The target is a nucleotidyltransferase domain-containing protein from a Deltaproteobacteria bacterium.

Target sequence: MLRVHPLSRCASRHRSRRCLLGCPGPGGPACRGEDSSVGEDSAPSRAVARWLARRLPALLRRYGVEAAYLFGSWARGEADRLSDIDLIVVARSRRPFVDRFRDFPELLRAPAGIELLIYTPDEFARLRRTNRFVRHVLREAKRVV

Starting minibinder sequence: SNSEDFEEIMRVTRPYKGNPEKMKEVFEEQLEKLSREGKIDRQAKKNFRAHFYMNKDDIIAER

Backbone model:
Amino acid sequence: MLRVHPLSRCASRHRSRRCLLGCPGPGGPACRGEDSSVGEDSAPSRAVARWLARRLPALLRRYGVEAAYLFGSWARGEADRLSDIDLIVVARSRRPFVDRFRDFPELLRAPAGIELLIYTPDEFARLRRTNRFVRHVLREAKRVV
Amino acid sequence: SNSEDFEEIMRVTRPYKGNPEKMKEVFEEQLEKLSREGKIDRQAKKNFRAHFYMNKDDIIAER
Repeated sequence: MLRVHPLSRCASRHRSRRCLLGCPGPGGPACRGEDSSVGEDSAPSRAVARWLARRLPALLRRYGVEAAYLFGSWARGEADRLSDIDLIVVARSRRPFVDRFRDFPELLRAPAGIELLIYTPDEFARLRRTNRFVRHVLREAKRVV
Repeated sequence: SNSEDFEEIMRVTRPYKGNPEKMKEVFEEQLEKLSREGKIDRQAKKNFRAHFYMNKDDIIAER
């Protein structure tokens, strides 16, 4: 079956590339790989972006968190289709750090993998002054609530 | 349970604080072991890593 080129076999595509088919003519495959630094495969999910902009702030307010910061590739504008959501949440908790995520079940249903770092207000106040990781992250972070 | 598992990893890992690369290696080995045994889920594993690496310099500085 003919390859589904945008309109007409070969039409646009082959015309622009009769070689797009990447005419590997003299070029050979080695010339090809690095040309698509930004493509559809690398684009961030629109569903995740909408969830971050709309649903996430609403959830965090319902949970009554004191603050939350998006960081990592999403905050830097470098997210791709596989990027996890990286989120710092500042909220009171009686759980040890490694278990606090259990109090935020709807965050765990995010439309992408999510990494939750949940600090109590006292912990966060100390860490933002003293901890190299937290200080570094906060330079790129975007406050959500 | 996660708290107990993290403390057990740290009990095994902390003696290597004088060798940061070895300490990291031991931490990751223990973390992967717990993951393979099904004792921690994917989210806990991410939190264990974050907690360890965020505090690594403090752990190394302990007496």

All the structures and binding effects described here were computed rather than measured, so however plausible, they remain predictions.

## Step 1: R42H and Q43S

The first step made two replacements in the binder's third helix, R42H and Q43S. The starting design could not be placed reliably on the target, so neither old residue had known partners.

The pair was predicted to impair binding. The variant had no reliable placement either, leaving no contacts to explain the result, and the starting design remained the parent, the best design so far.

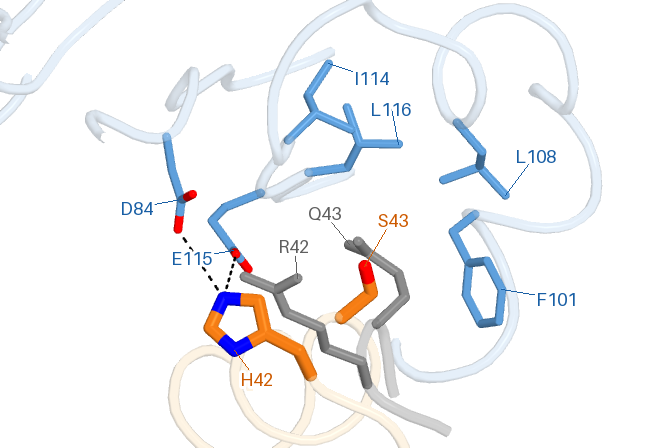
R42H and Q43S, with old side chains in gray, new ones in orange, and target residues including F101, L108 and E115 in blue. Dashes in these pictures mark polar contacts in a single prediction; a bond that most other predictions lack is treated as absent in the text.

## Step 2: N2M, A50D and H51Y

N2M in the first helix was combined with A50D and H51Y in the third. None of the original residues had contacts that could be assigned.

The modelled interaction got weaker, and the set was dropped. With the binder's position still uncertain, no single replacement could be blamed.

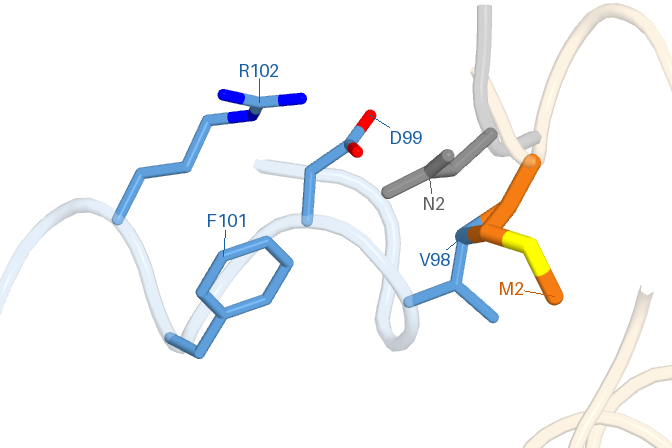
N2M near target residues V98, D99, F101 and R102.

## Step 3: N2D

N2D alone exchanged an amide with no established partner for an acid of similar size.

Predicted binding was essentially unchanged. The added charge did not give the binder a defined position, and N2 stayed.

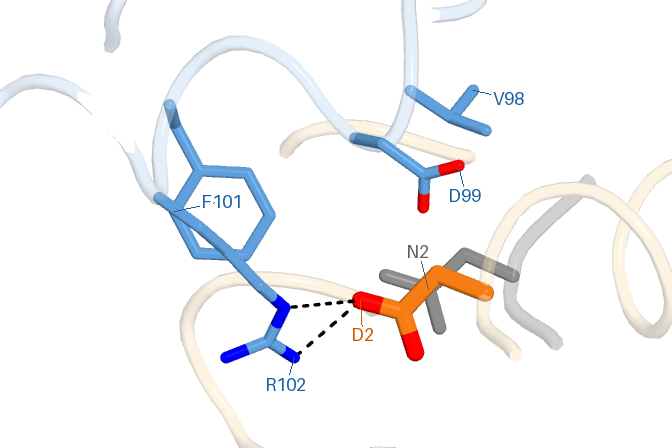
N2D beside the target's V98, D99, F101 and R102.

## Step 4: D41S and Q43E

D41S removed a negative charge from the loop before the third helix, while Q43E added one within that helix. The old residues' partners were again unknown.

This combination was expected to hurt binding and was discarded. It produced no dependable model of the complex from which to infer a cause.

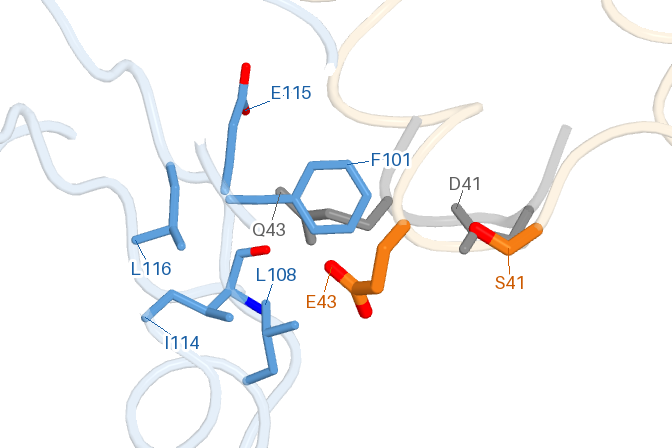
D41S and Q43E, with target residues including F101, L108 and L116.

## Step 5: D41E and M54Q

D41E lengthened the loop's acidic side chain, and M54Q put a polar amide in the third helix. Neither D41 nor M54 had assignable contacts.

Together they were predicted to improve binding, and the variant became the parent. The binder now had a defined position: E41 formed a salt bridge with the target's R102, while Q54 hydrogen-bonded to target Y119 and rested against both Y119 and F133. Glutamate's extra reach and glutamine's hydrogen bonding could each have contributed, but they were not tested separately.

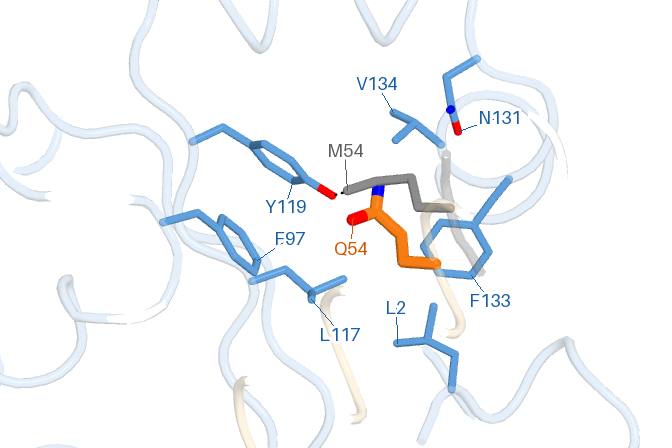
M54Q among target residues including Y119, N131 and F133.

## Step 6: S3A and Y53L

S3A altered a first-helix residue lying against the target's P96. Y53L replaced a third-helix tyrosine that touched target L2.

The two replacements were expected to enhance affinity, and both were kept. A3 still met P96, L53 only grazed target F133, and the binder's D58 lost a hydrogen bond to target N131. Alanine favors helices and suits a nonpolar proline neighbor, but the contacts offered little explanation for the gain.

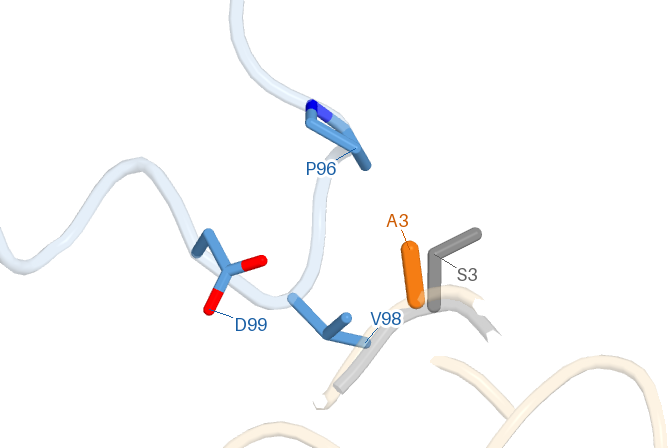
S3A next to the target's P96, V98 and D99.

## Step 7: E41H, A50E and Q54R

This step combined E41H, A50E and Q54R. In the parent, E41 paired with the target's R102 and A50 brushed target L117. Q54 lay against target Y119 and F133 and had a backbone hydrogen bond with N131.

The modelled interaction got much weaker, and the binder lost its defined position. Removing the acid opposite R102 and bringing charges to largely nonpolar surfaces were both plausible causes. The parent was retained.

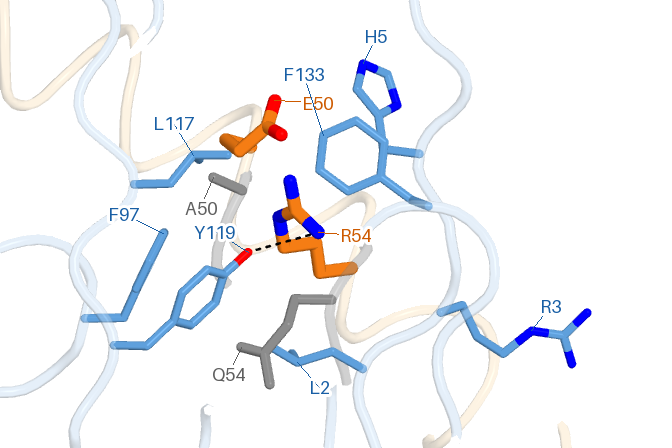
A50E and Q54R, with target residues including L117, Y119 and F133.

## Step 8: A3P and F6W

A3P and F6W both changed the first helix, where A3 touched the target's P96 and F6 touched its V98.

The pair was predicted to diminish binding sharply and was rejected. The complex could no longer be modelled with confidence. Proline may have disturbed the start of the helix, or tryptophan may have been too bulky beside V98.

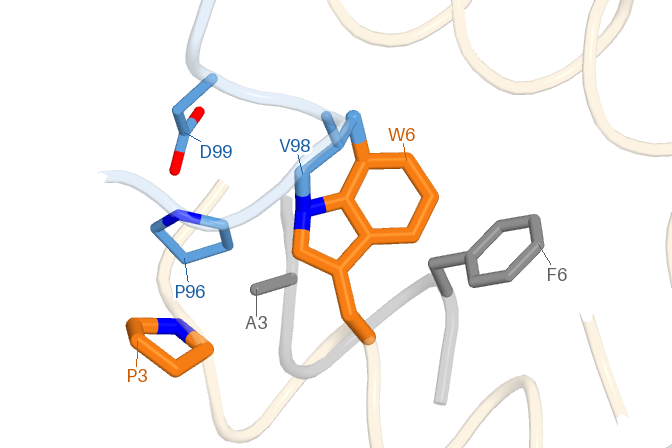
A3P and F6W near target residues P96, V98 and D99.

## Step 9: K56F

K56F put an aromatic ring late in the third helix, replacing a lysine that had no consistent contact with the target.

The replacement was expected to help and joined the parent. F56 made no lasting contact in this model either, so the interface did not account for the improvement.

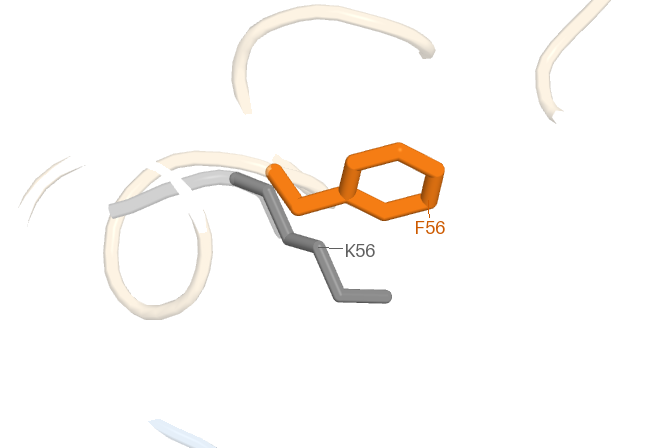
K56F, with no target residue close enough to be drawn.

## Step 10: R49W and A50Y

R49W and A50Y placed two large aromatics side by side on the third helix. R49 had no regular partner, whereas A50 now sat against the target's F97 and L117.

A large drop in affinity was predicted, and the parent stood. The binder shifted, with W49 touching target L21 and Y50 touching L21, L117 and F133. The shift suggested that this parent could not take the extra bulk in its existing orientation.

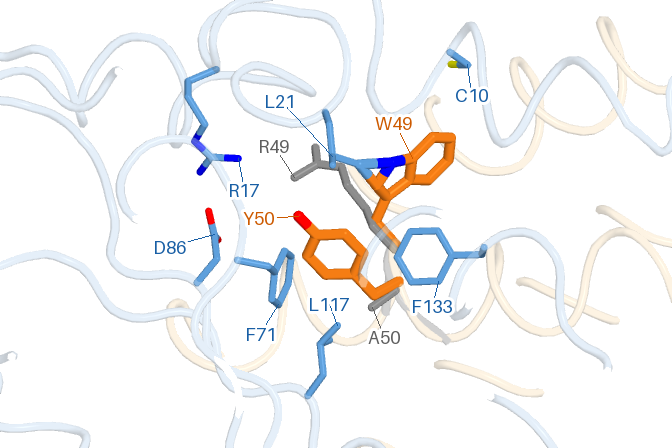
R49W and A50Y, with the old binder laid onto the new pose and target residues including L21, L117 and F133.

## Step 11: A50Y

A50Y was then tried alone, replacing the same small residue against the target's F97 and L117.

It was predicted to impair binding severely and was not kept. Y50 met target E115, L117 and F133 but not F97, and the binder's K46 gained a salt bridge to E115. In this parent, the tyrosine was enough to cause a large predicted loss, perhaps because its hydroxyl found no hydrogen-bond partner on the target.

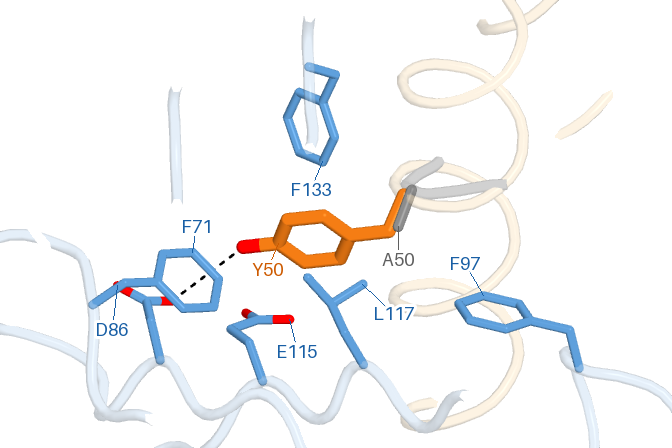
A50Y among target residues including F97, E115, L117 and F133.

## Step 12: K24T and H51Y

K24T replaced a second-helix lysine with no stable target contact. H51Y changed a third-helix residue resting on the target's F97 and V98.

The modelled interaction got stronger, and both replacements were carried forward. T24 lightly touched target P6, and Y51 kept the histidine's two partners. A larger aromatic ring may have covered that hydrophobic patch better, although the threonine could also have contributed.

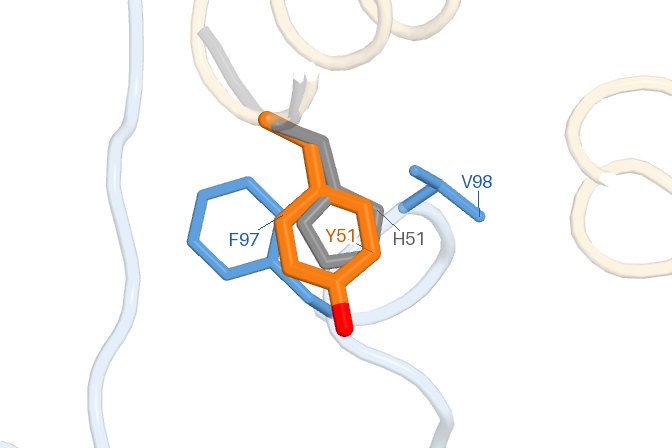
H51Y beside target F97 and V98, with the old binder laid onto the new pose.

## Step 13: T24R, L53Y and F56L

Next came T24R, L53Y and F56L. T24 grazed the target's P6. By now L53 nestled against target H5, L7, L21 and F133, and F56 had reached H5.

The trio was expected to reduce affinity greatly and was discarded. None of the new residues held a target contact, and the binder moved, separating its A50 from target L117 and F133 and its Y51 from V98. Tyrosine may have fitted poorly into the leucine's space, consistent with step 6, but neither step isolated that position.

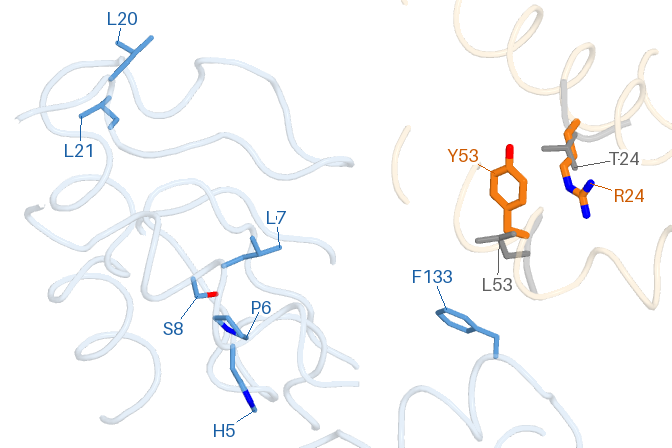
T24R and L53Y, with target residues including H5, P6, L7 and F133.

## Step 14: N47I, R49W and A50Y

N47I, R49W and A50Y all fell on the third helix. N47 touched the target's F97 and V98 and hydrogen-bonded to the backbone of its L116. R49 had no steady partner, and A50 lay against target L117 and F133.

This combination was predicted to boost binding and became the parent. I47 contacted target F97, V98, F101 and L117, a nonpolar group well suited to isoleucine. Y50 touched target F71, L117 and F133 and hydrogen-bonded to D86, while W49 made no consistent contact. The backbone bonds to L116 from both N47 and the binder's Q43 were gone, as was Q43's contact with target L108.

The same two aromatics had fared badly in step 10. Here, N47I or the intervening K24T and H51Y may have seated the helix so that the tyrosine's hydroxyl could reach D86.

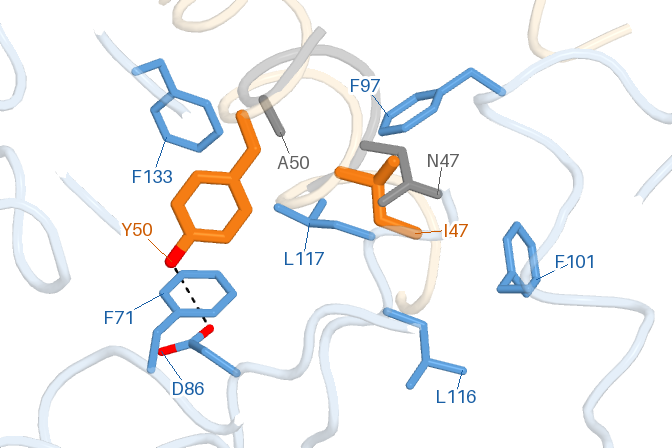
N47I and A50Y among target residues including F71, D86, F97 and F101.

## Step 15: A3V

A3V enlarged the first-helix side chain that rested on the target's P96.

Affinity was expected to rise, and valine was kept. V3 stayed on P96, probably covering more of its nonpolar ring. Elsewhere, the binder's L53 gained a backbone hydrogen bond with target H5, hinting at a small adjustment across the interface.

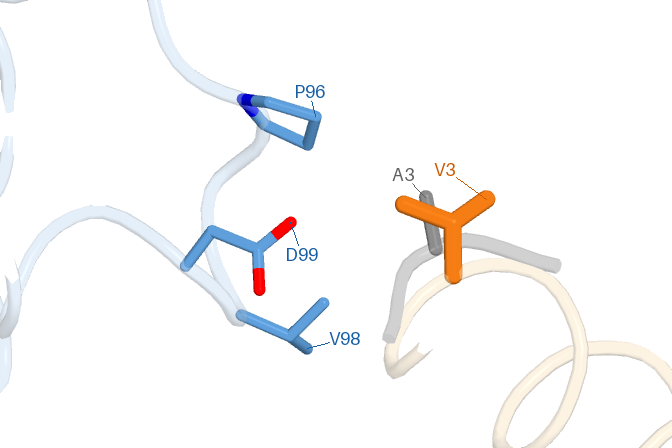
A3V beside the target's P96, V98 and D99.

## Step 16: K46H

K46H replaced a third-helix lysine that formed salt bridges with the target's D84 and D86 and lay along its L21 and E115.

The replacement was expected to hurt, so lysine stayed. H46 retained only E115, and the binder shifted. Its Y50 gained contact and a hydrogen bond with E115, but W49 left target L21, which it had reached in the parent, and L53 left H5. Histidine, shorter and mostly neutral, was probably a poor substitute opposite two aspartates.

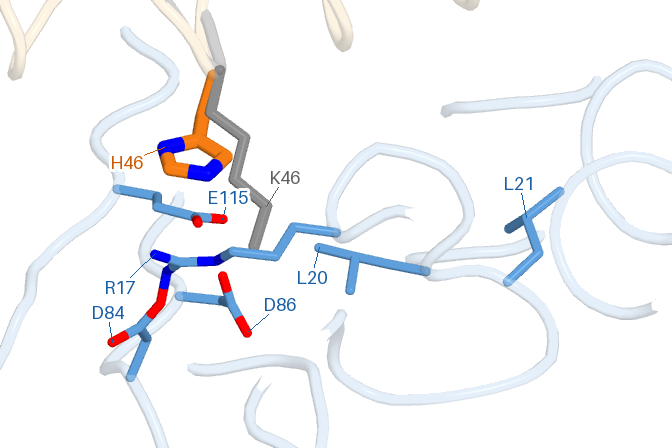
K46H with target residues including L21, D84, D86 and E115.

## Step 17: Q54I

Q54I exchanged a polar side chain for a branched hydrophobic one. Q54 leaned on the target's Y119 and hydrogen-bonded to it, and also had a backbone hydrogen bond with target N131.

The modelled interaction became far weaker, and glutamine was retained. I54 touched target F97, Y119, L127 and F133 and kept the N131 bond, but could not hydrogen-bond to Y119. The binder's Y50 also lost its bond to target D86, and L53 parted from H5. Glutamine's polar link probably helped align the helix in a way that extra hydrophobic contact could not.

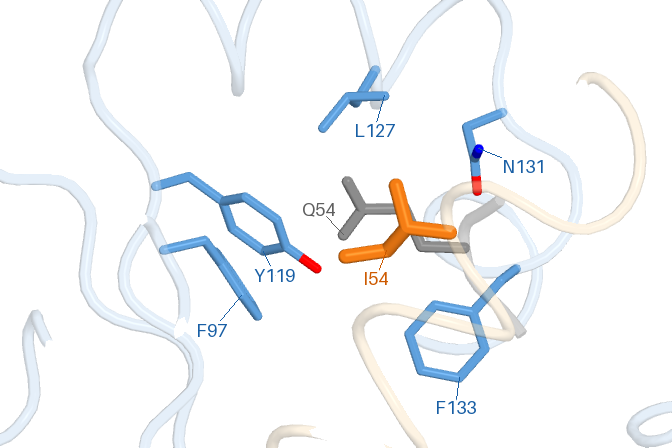
Q54I among the target's F97, Y119, L127, N131 and F133.

## Step 18: T24V, E29R and F48Y

T24V and E29R in the second helix were combined with F48Y in the third. T24 touched the target's P6, E29 had no regular partner, and F48 touched target V98.

The set was predicted to diminish binding and was dropped. V24 and Y48 kept the old contacts, and R29 found none. The binder's E21 reached target V4, but L53 lost its packing and backbone bond with H5. That loss may have mattered, though it could not be traced to one replacement.

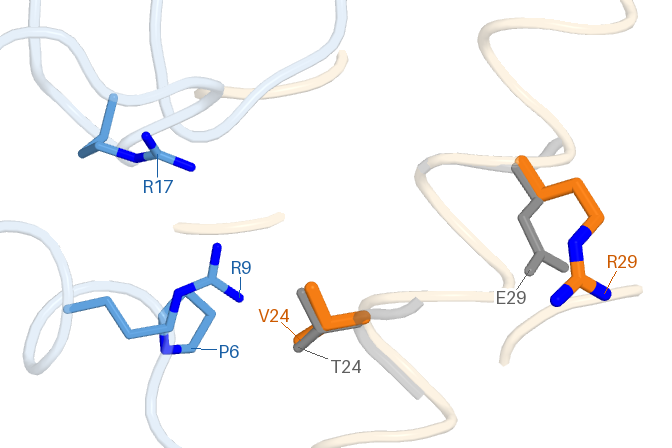
T24V and E29R near target residues P6, R9 and R17.

## What the predictions favor

The best design was the one from step 15, with a confidently modelled interface and far stronger predicted binding than the start.

Final minibinder sequence: SNVEDFEEIMRVTRPYKGNPEKMTEVFEEQLEKLSREGKIERQAKKIFWYYFLQNFDDIIAER

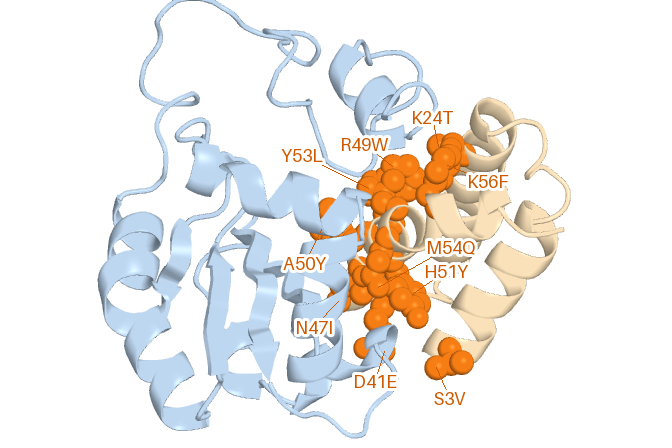
The whole final complex, with the target in pale blue, the binder in pale orange, and side chains that differ from the start as orange spheres.

The predictions favor an interface carried mainly by the binder's third helix. Hydrophobic I47, F48 and Y51 covered the target's patch of F97, V98 and F101, with V3 from the first helix on nearby P96. Binder L53 and F56 supplied nonpolar packing along the target's N-terminal stretch, from V4 to L7. An aromatic at binder position 50 suited target F71, L117 and F133, but tyrosine was favored only in a design where it also hydrogen-bonded to D86.

Around this core, the models favor specific polar partners: a long, positive K46 for the target's D84 and D86, and a hydrogen-bonding Q54 for its Y119. The binder's acidic E28, E41 and D57 paired with target R9, R102 and R132, respectively, though none was tested alone.

The predictions argue against trading the polar links at binder positions 46 and 54 for histidine or hydrophobic bulk, and against enlarging position 50 without regard to its neighbors. They also suggest caution with proline or tryptophan early in the first helix, and with changes that pull the binder's L53 away from the target's H5.